A single cysteine, the only one in its chain, lies within the chosen site on a CoA-binding domain-containing protein from Bacteroidota. The binder is a nanobody, numbered sequentially along its chain rather than by an antibody scheme. Every structure and outcome here comes from computation, not measurement.

Target sequence: MSDKKKTVVLGASPNPDRYSFLAVNKLTAHGHPVVAIGKKAAQIGNIPISTDHPSQEDVDTVTLYMNPGNQKEYYDYIMNLHPKRIIFNPGTENDELAKMAGEKGIDTLEACTLVLLSTGQY

Starting nanobody: EVQLVESGGGLVQPGGSLRLSCAASGYTVSSYYMGWYRQAPGKGREFVAAIYRNGTTNYADSVKGRFTISRDNSKNTVYLQMNSLRAEDTAVYYCAALGFSDAFYAYWGQGTQVTVSS

The predicted pose of the binder on its target:
Amino acid sequence: MSDKKKTVVLGASPNPDRYSFLAVNKLTAHGHPVVAIGKKAAQIGNIPISTDHPSQEDVDTVTLYMNPGNQKEYYDYIMNLHPKRIIFNPGTENDELAKMAGEKGIDTLEACTLVLLSTGQY
Amino acid sequence: EVQLVESGGGLVQPGGSLRLSCAASGYTVSSYYMGWYRQAPGKGREFVAAIYRNGTTNYADSVKGRFTISRDNSKNTVYLQMNSLRAEDTAVYYCAALGFSDAFYAYWGQGTQVTVSS
Repeated sequence: MSDKKKTVVLGASPNPDRYSFLAVNKLTAHGHPVVAIGKKAAQIGNIPISTDHPSQEDVDTVTLYMNPGNQKEYYDYIMNLHPKRIIFNPGTENDELAKMAGEKGIDTLEACTLVLLSTGQY
Repeated sequence: EVQLVESGGGLVQPGGSLRLSCAASGYTVSSYYMGWYRQAPGKGREFVAAIYRNGTTNYADSVKGRFTISRDNSKNTVYLQMNSLRAEDTAVYYCAALGFSDAFYAYWGQGTQVTVSS
């Protein structure tokens, strides 16, 4: 039985040239529930991009598409989501957030979400 | 400006080996993601191998056990050692750099042709 992993995409963009756009589409194509959060309210297919910090239940994965500086405003939100894991996509690596997550039992990995999906390792 | 230059492609018999190189400038290979992708005629670009900042790697199932990605930080270069080559490995191979920009676009090299003739 394939596990569906509810995923919060932080740093989502409606620009089809951005990897966060591709990630939302690929996660959706693989059947994962997606919550997209970014700087501008928009749509990626049927997935709205929210600019606020909506409360979420049963989040498996938070995947980051923003630099460490921009991550700081999301620290409390991420901790309150209580994901099973955080994925630091290339360029988003943040040792401070990884340490905070580890102290709360949240797994972290530095990986490309698109590669994990393509290789069946998501 | 980031520049990625692939080299080491060529014509090789099935079962043979090649080592591809990706020399980088404007981009420190030890600090960021580096990936190899390939594109066969009439197909989309597909993932081959990646090496991350922390040195961990990923491989496409089709190349596991035959291909090895590595890097030499002193030469600012990433390698793809390709062993036990097959006709289906014929493609243009591209190296890619990700994640050094707030926009999260990929930078690509111009590619190097690998041809495995049966």

The first trial is Asp102Leu, in the nanobody's CDR3 loop, where the aspartate hydrogen-bonds to the target's Asn67. The variant ranks about level with the start, which remains the working design. Leucine only grazes Asn67, and binder Ala103 loses its backbone hydrogen bond to target Arg18, so neither bond seems decisive in this pose.

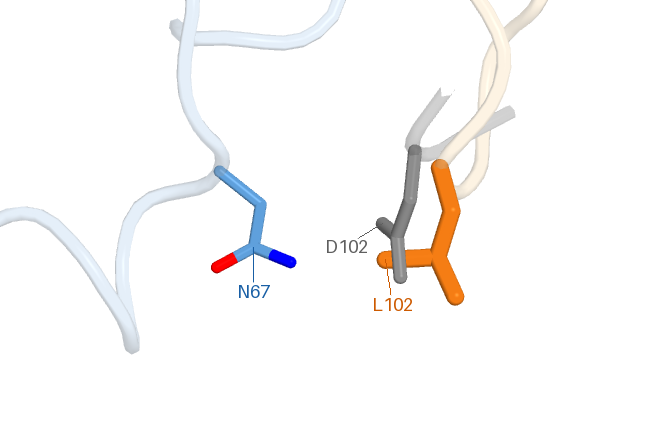
Asp102Leu beside target Asn67, with the old side chain gray, the new one orange and the target blue. Each close-up shows one of several predicted models, with close polar atoms joined by dashes; the description keeps to bonds found in a majority of the models.

Tyr33Val changes a CDR1 ring that rests on the target's Pro90. It ranks far lower, and the prediction finds no reliable placement for the nanobody. A short, branched side chain probably cannot stand in for tyrosine's ring and hydroxyl.

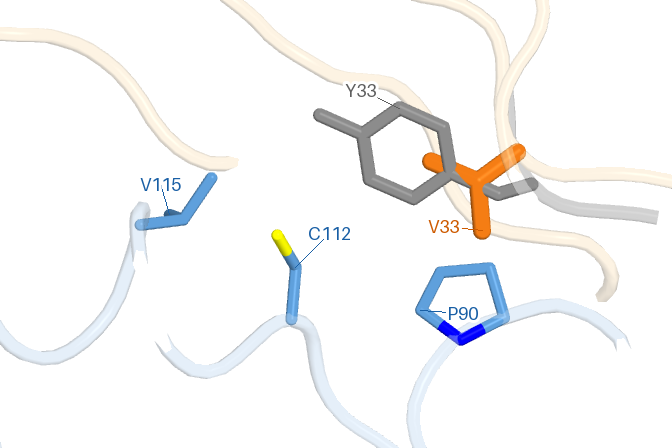
Tyr33Val with target Pro90, Cys112 and Val115.

In Asn58His + Phe100Met, the CDR2 asparagine lies against target Val115 and hydrogen-bonds to Gln121, while the CDR3 phenylalanine has no consistent partner. The pair comes out ahead and becomes the working design. His58 gives up the hydrogen bond but touches both Val115 and Leu116, and Met100 finds no lasting contact. Elsewhere, binder Asp102 settles against target Asn67, and binder Phe104 gains a backbone hydrogen bond with target Tyr19. Better coverage of the nonpolar helix surface may help, though neither mutation is tested alone.

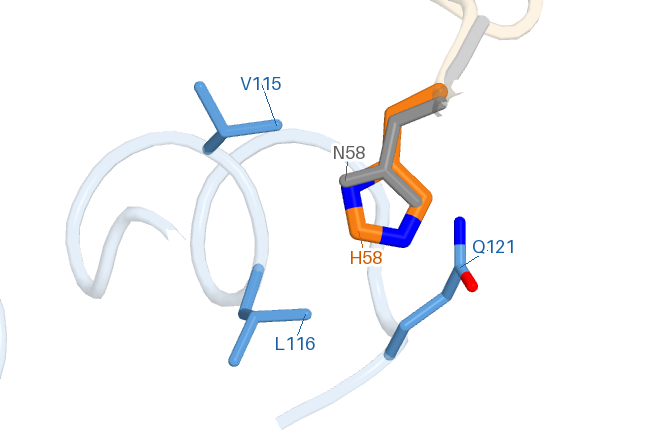
Asn58His with target Val115, Leu116 and Gln121.

Next comes Ala103Ser + Phe104Tyr. The alanine touches target Arg18 and bonds to it through the backbone, while the phenylalanine nestles among target Tyr65, Met66, Gly91 and Thr92. This variant ranks lower. Ser103 holds no stable contact, and Tyr104 merely brushes Tyr19 and Tyr65 on the target. One or both added hydroxyls may fit poorly in this snug spot.

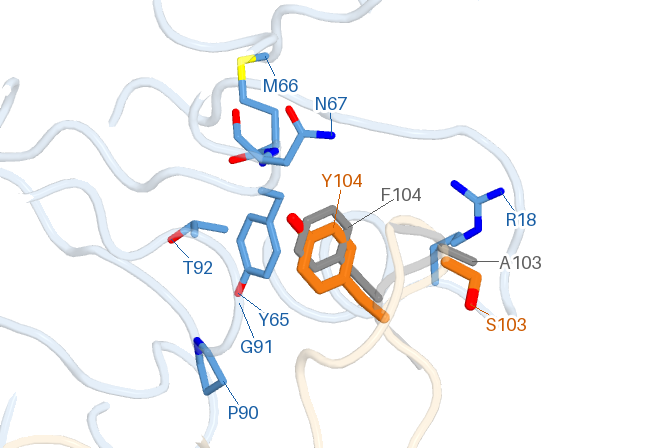
Ala103Ser + Phe104Tyr with target Arg18, Tyr65, Met66, Gly91 and Thr92.

Tyr52Arg + Gly99Met replaces a CDR2 tyrosine that lies on target Ala111 and Cys112 and hydrogen-bonds to the cysteine's backbone, along with a CDR3 glycine that skims target Pro90 and Gly91. The pair falls far behind in the prediction, with no dependable pose. Loss of the ring, crowding by methionine, or both could be responsible.

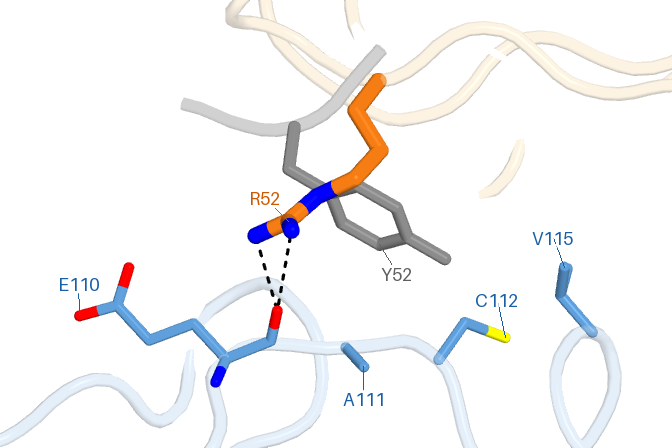
Tyr52Arg with target Glu110, Ala111, Cys112 and Val115.

Leu98Val + Phe104Asp alters a CDR3 leucine touching target Tyr19 and Pro90, and the phenylalanine beside target Tyr65 and Met66. The result ranks lower. Val98 keeps both partners, and Asp104 forms a salt bridge to target Arg18 and hydrogen bonds to Tyr19 and Ser20. However, the pose shifts, and binder Arg53 loses its salt bridges to target Asp95 and Glu110. The new polar contacts apparently do not repay what is lost.

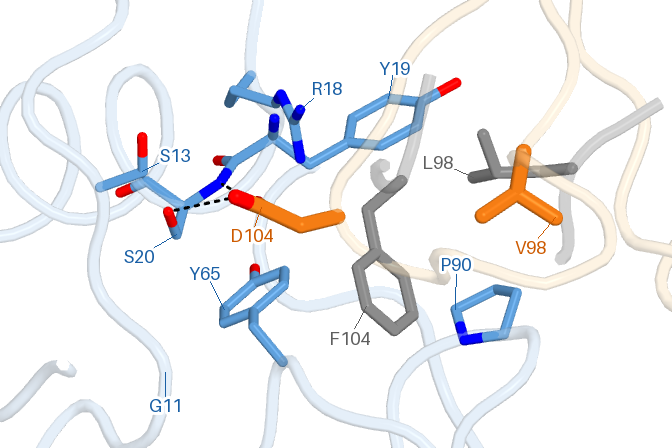
Leu98Val + Phe104Asp with target Arg18, Tyr19, Ser20, Tyr65 and Pro90.

Ala106Asp puts a carboxylate where a CDR3 methyl group meets the target's Tyr19. It ranks higher and is carried forward. Asp106 keeps that contact and adds a hydrogen bond to the tyrosine. The pose shifts too: binder Leu98 leaves target Tyr19 and Pro90, while binder Met100 moves onto Tyr19 and Tyr65 and bonds with Pro90, backbone to backbone. The gain may reflect both the new bond and the reseated loop.

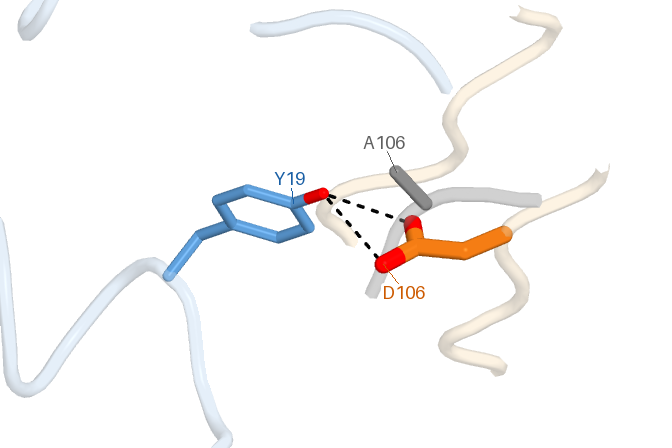
Ala106Asp with target Tyr19.

Tyr33Phe + Arg53His changes the ring on target Pro90 and the CDR2 arginine, which leans on target Glu93 and bridges to Asp95 and Glu110. The variant comes out far behind and cannot be placed with confidence. Histidine, shorter and mostly uncharged, probably suits this acidic patch poorly, but either mutation could cause the drop.

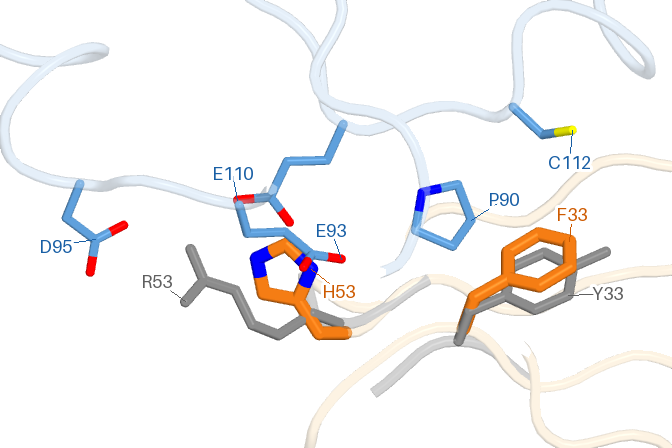
Tyr33Phe + Arg53His laid onto the earlier design's pose, with target Pro90, Glu93, Asp95 and Glu110.

Tyr33Phe alone removes just the hydroxyl from the ring against target Pro90. It ranks far lower. Phe33 still touches the proline, while binder Phe104 trades target Arg18 and Tyr19 for Gly91. The hydroxyl appears to matter, although the contacts do not show why.

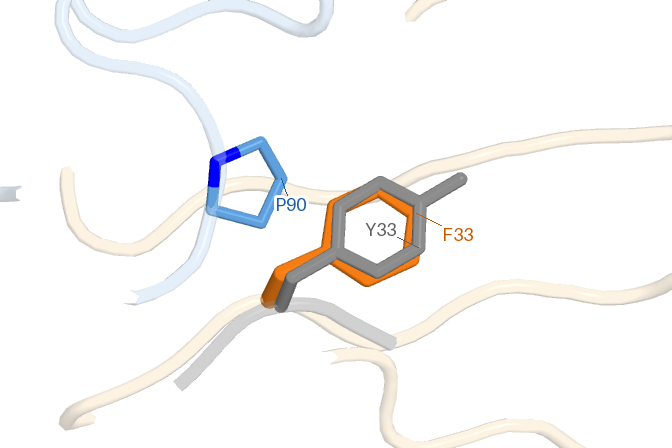
Tyr33Phe with target Pro90.

Gly99Asn adds a side chain where the glycine now lightly touches target Tyr19 and Pro90. The ranking hardly moves, and the working design keeps glycine. Asn99 makes only glancing contacts, which may be why it is tolerated. New contacts from binder Arg53 and Asn54 to target Glu110 bring no evident benefit.

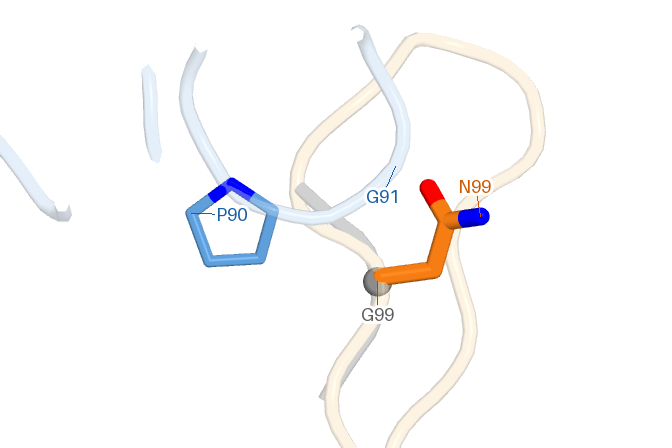
Gly99Asn with target Pro90 and Gly91.

Tyr33Ile + Gly99Ser changes that same glycine together with the tyrosine on target Pro90. The prediction puts it far behind and yields no trustworthy pose. Since position 99 accepts asparagine, while position 33 rejects even phenylalanine, loss of the tyrosine is the likelier cause.

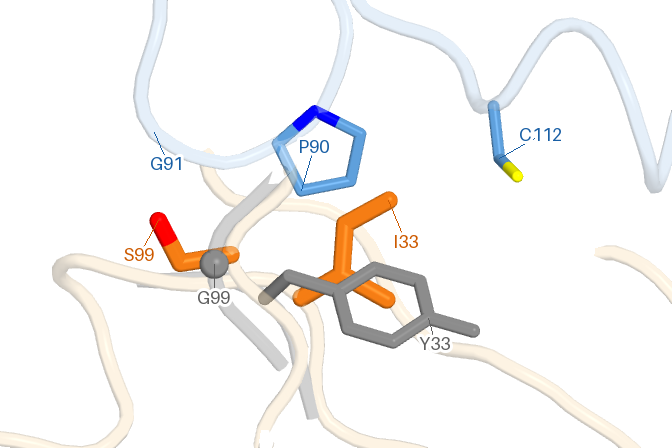
Tyr33Ile + Gly99Ser with target Pro90, Gly91 and Cys112.

In Tyr33Phe + Phe104Ile, the old tyrosine sits on target Pro90, and the old phenylalanine, since the pose shifted, lies along target Arg18 and Tyr19. The pair ranks lower. Phe33 retains the proline, and Ile104 reaches only Arg18. The missing hydroxyl probably contributes, but the contacts do not explain why the drop is smaller than with Tyr33Phe alone.

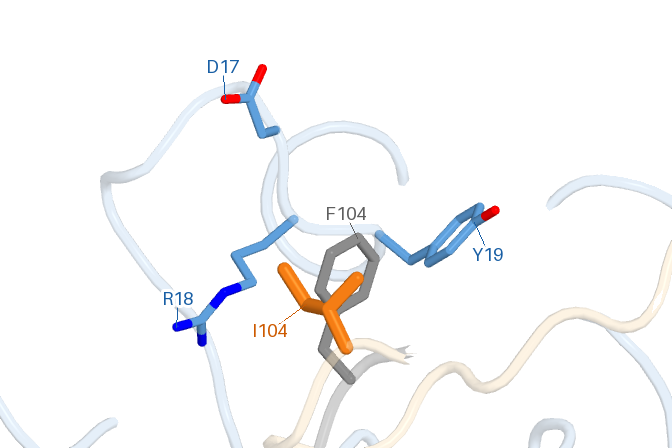
Phe104Ile with target Asp17, Arg18 and Tyr19.

Arg53Lys exchanges one positive side chain for another opposite the target's Glu93, Asp95 and Glu110. It comes out far behind. Lysine still touches Glu93 but makes neither salt bridge, and binder Asn54's new contacts with Glu110 do not compensate. Arginine's longer reach and broad guanidinium group probably let it engage two carboxylates at once.

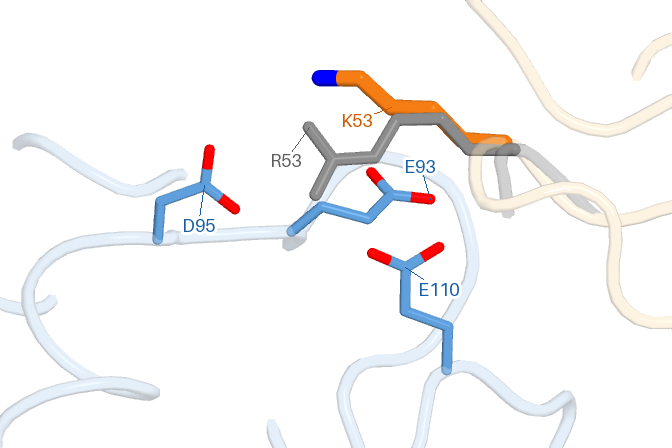
Arg53Lys with target Glu93, Asp95 and Glu110.

Tyr59Phe + Asp102Asn involves a CDR2 tyrosine that just reaches target Thr119. In the current pose, the aspartate bonds through its backbone to target Arg18 and Tyr65, rests on Met66, and hydrogen-bonds to Asn67 and Asn70. This variant ranks far lower. Phe59 keeps its faint contact, but Asn102 is left only grazing Arg18. The collapse of that network is the likely cause, suggesting that a position tolerant in the starting pose has become demanding.

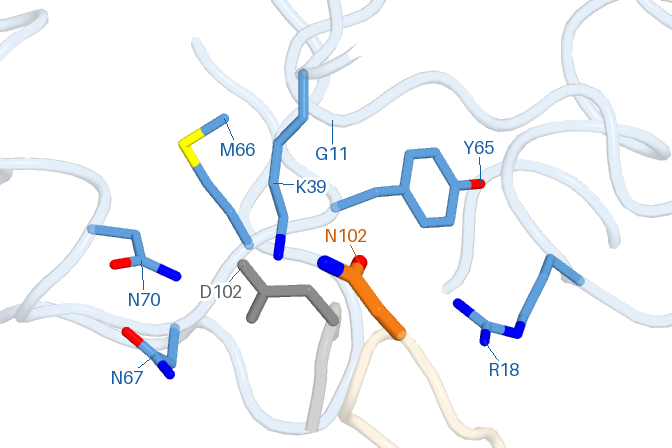
Asp102Asn with target Arg18, Tyr65, Met66, Asn67 and Asn70.

Asp102Ser + Phe104Asn replaces the same aspartate and the ring along target Arg18 and Tyr19. It comes out behind the working design. Ser102 preserves the backbone bonds to target Arg18 and Tyr65 but loses Met66, Asn67 and Asn70, and Asn104 touches only Tyr19. Serine seems to maintain the loop's path without replacing the carboxylate, though the lost ring may also count.

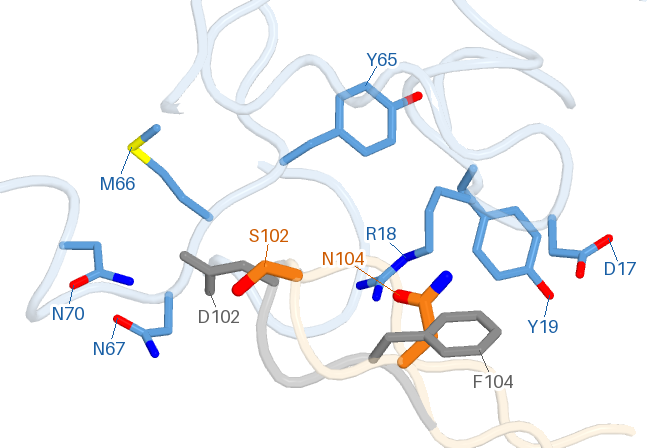
Asp102Ser + Phe104Asn with target Arg18, Tyr19, Tyr65, Met66, Asn67 and Asn70.

Tyr52Asp + Phe104Thr puts small polar residues in place of two rings, one on target Ala111 and Cys112, the other on target Arg18 and Tyr19. It ranks far lower, and no convincing pose emerges. Both variants lacking binder Tyr52 behave this way, which points to that residue without isolating it.

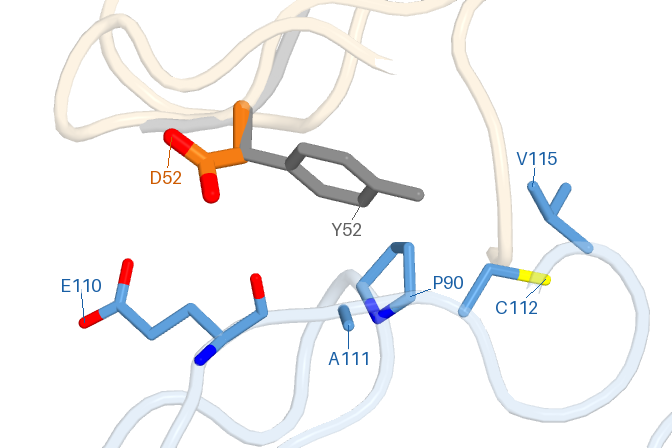
Tyr52Asp laid onto the earlier design's pose, with target Glu110, Ala111 and Cys112.

In Ala103Asp + Asp106Glu, the alanine is in slight contact with target Asn67, and the aspartate touches and hydrogen-bonds to target Tyr19. The pair ranks higher and is kept. Asp103 gains a hydrogen bond to Asn67, Glu106 preserves both interactions with Tyr19, and binder Arg53 and Asn54 add contacts with target Glu110. The extra bond to Asn67 is a plausible reason, but the two mutations cannot be separated.

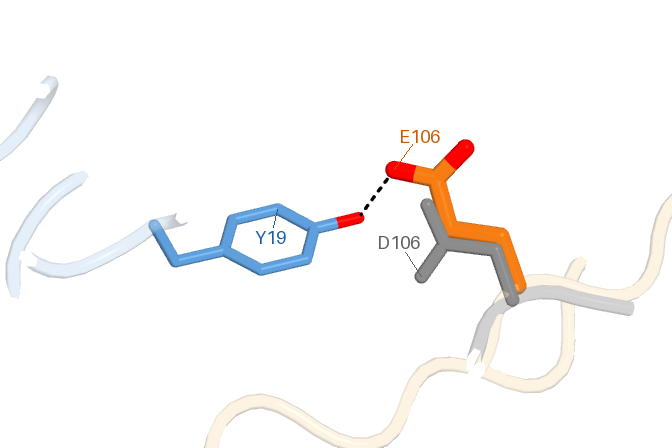
Asp106Glu with target Tyr19.

This working design is the best overall. It carries Asn58His + Phe100Met + Ala103Asp + Ala106Glu relative to the start, ranks far higher, and has a confidently predicted interface.

Final nanobody: EVQLVESGGGLVQPGGSLRLSCAASGYTVSSYYMGWYRQAPGKGREFVAAIYRNGTTHYADSVKGRFTISRDNSKNTVYLQMNSLRAEDTAVYYCAALGMSDDFYEYWGQGTQVTVSS

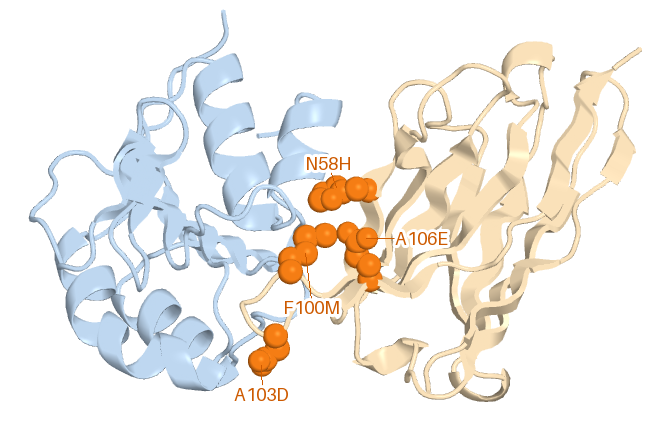
The final complex, with the target pale blue, the binder pale orange and side chains that differ from the start as orange spheres.

Against this target, the predictions favor a binder that keeps Tyr33, hydroxyl included, on the target's Pro90, and Arg53 across its acidic Asp95 and Glu110. Binder Tyr52 over the cysteine probably matters too. Phe47 in the framework and His58 supply rings to cover the target's helix around Val115.

In CDR3, the favored design has a flexible, nonpolar Met100 among the target's Tyr19, Tyr65, Pro90 and Cys112, and an aromatic Phe104 along its Arg18 and Tyr19. Acidic side chains at binder positions 102 and 103 hydrogen-bond to target Asn67, and another at 106 bonds to Tyr19. The changes to avoid are replacing the two key tyrosines, breaking the arginine's salt bridges, and removing the carboxylate at 102 once its network has formed. Even close substitutes, such as Phe33 or Lys53, fall far behind in the prediction.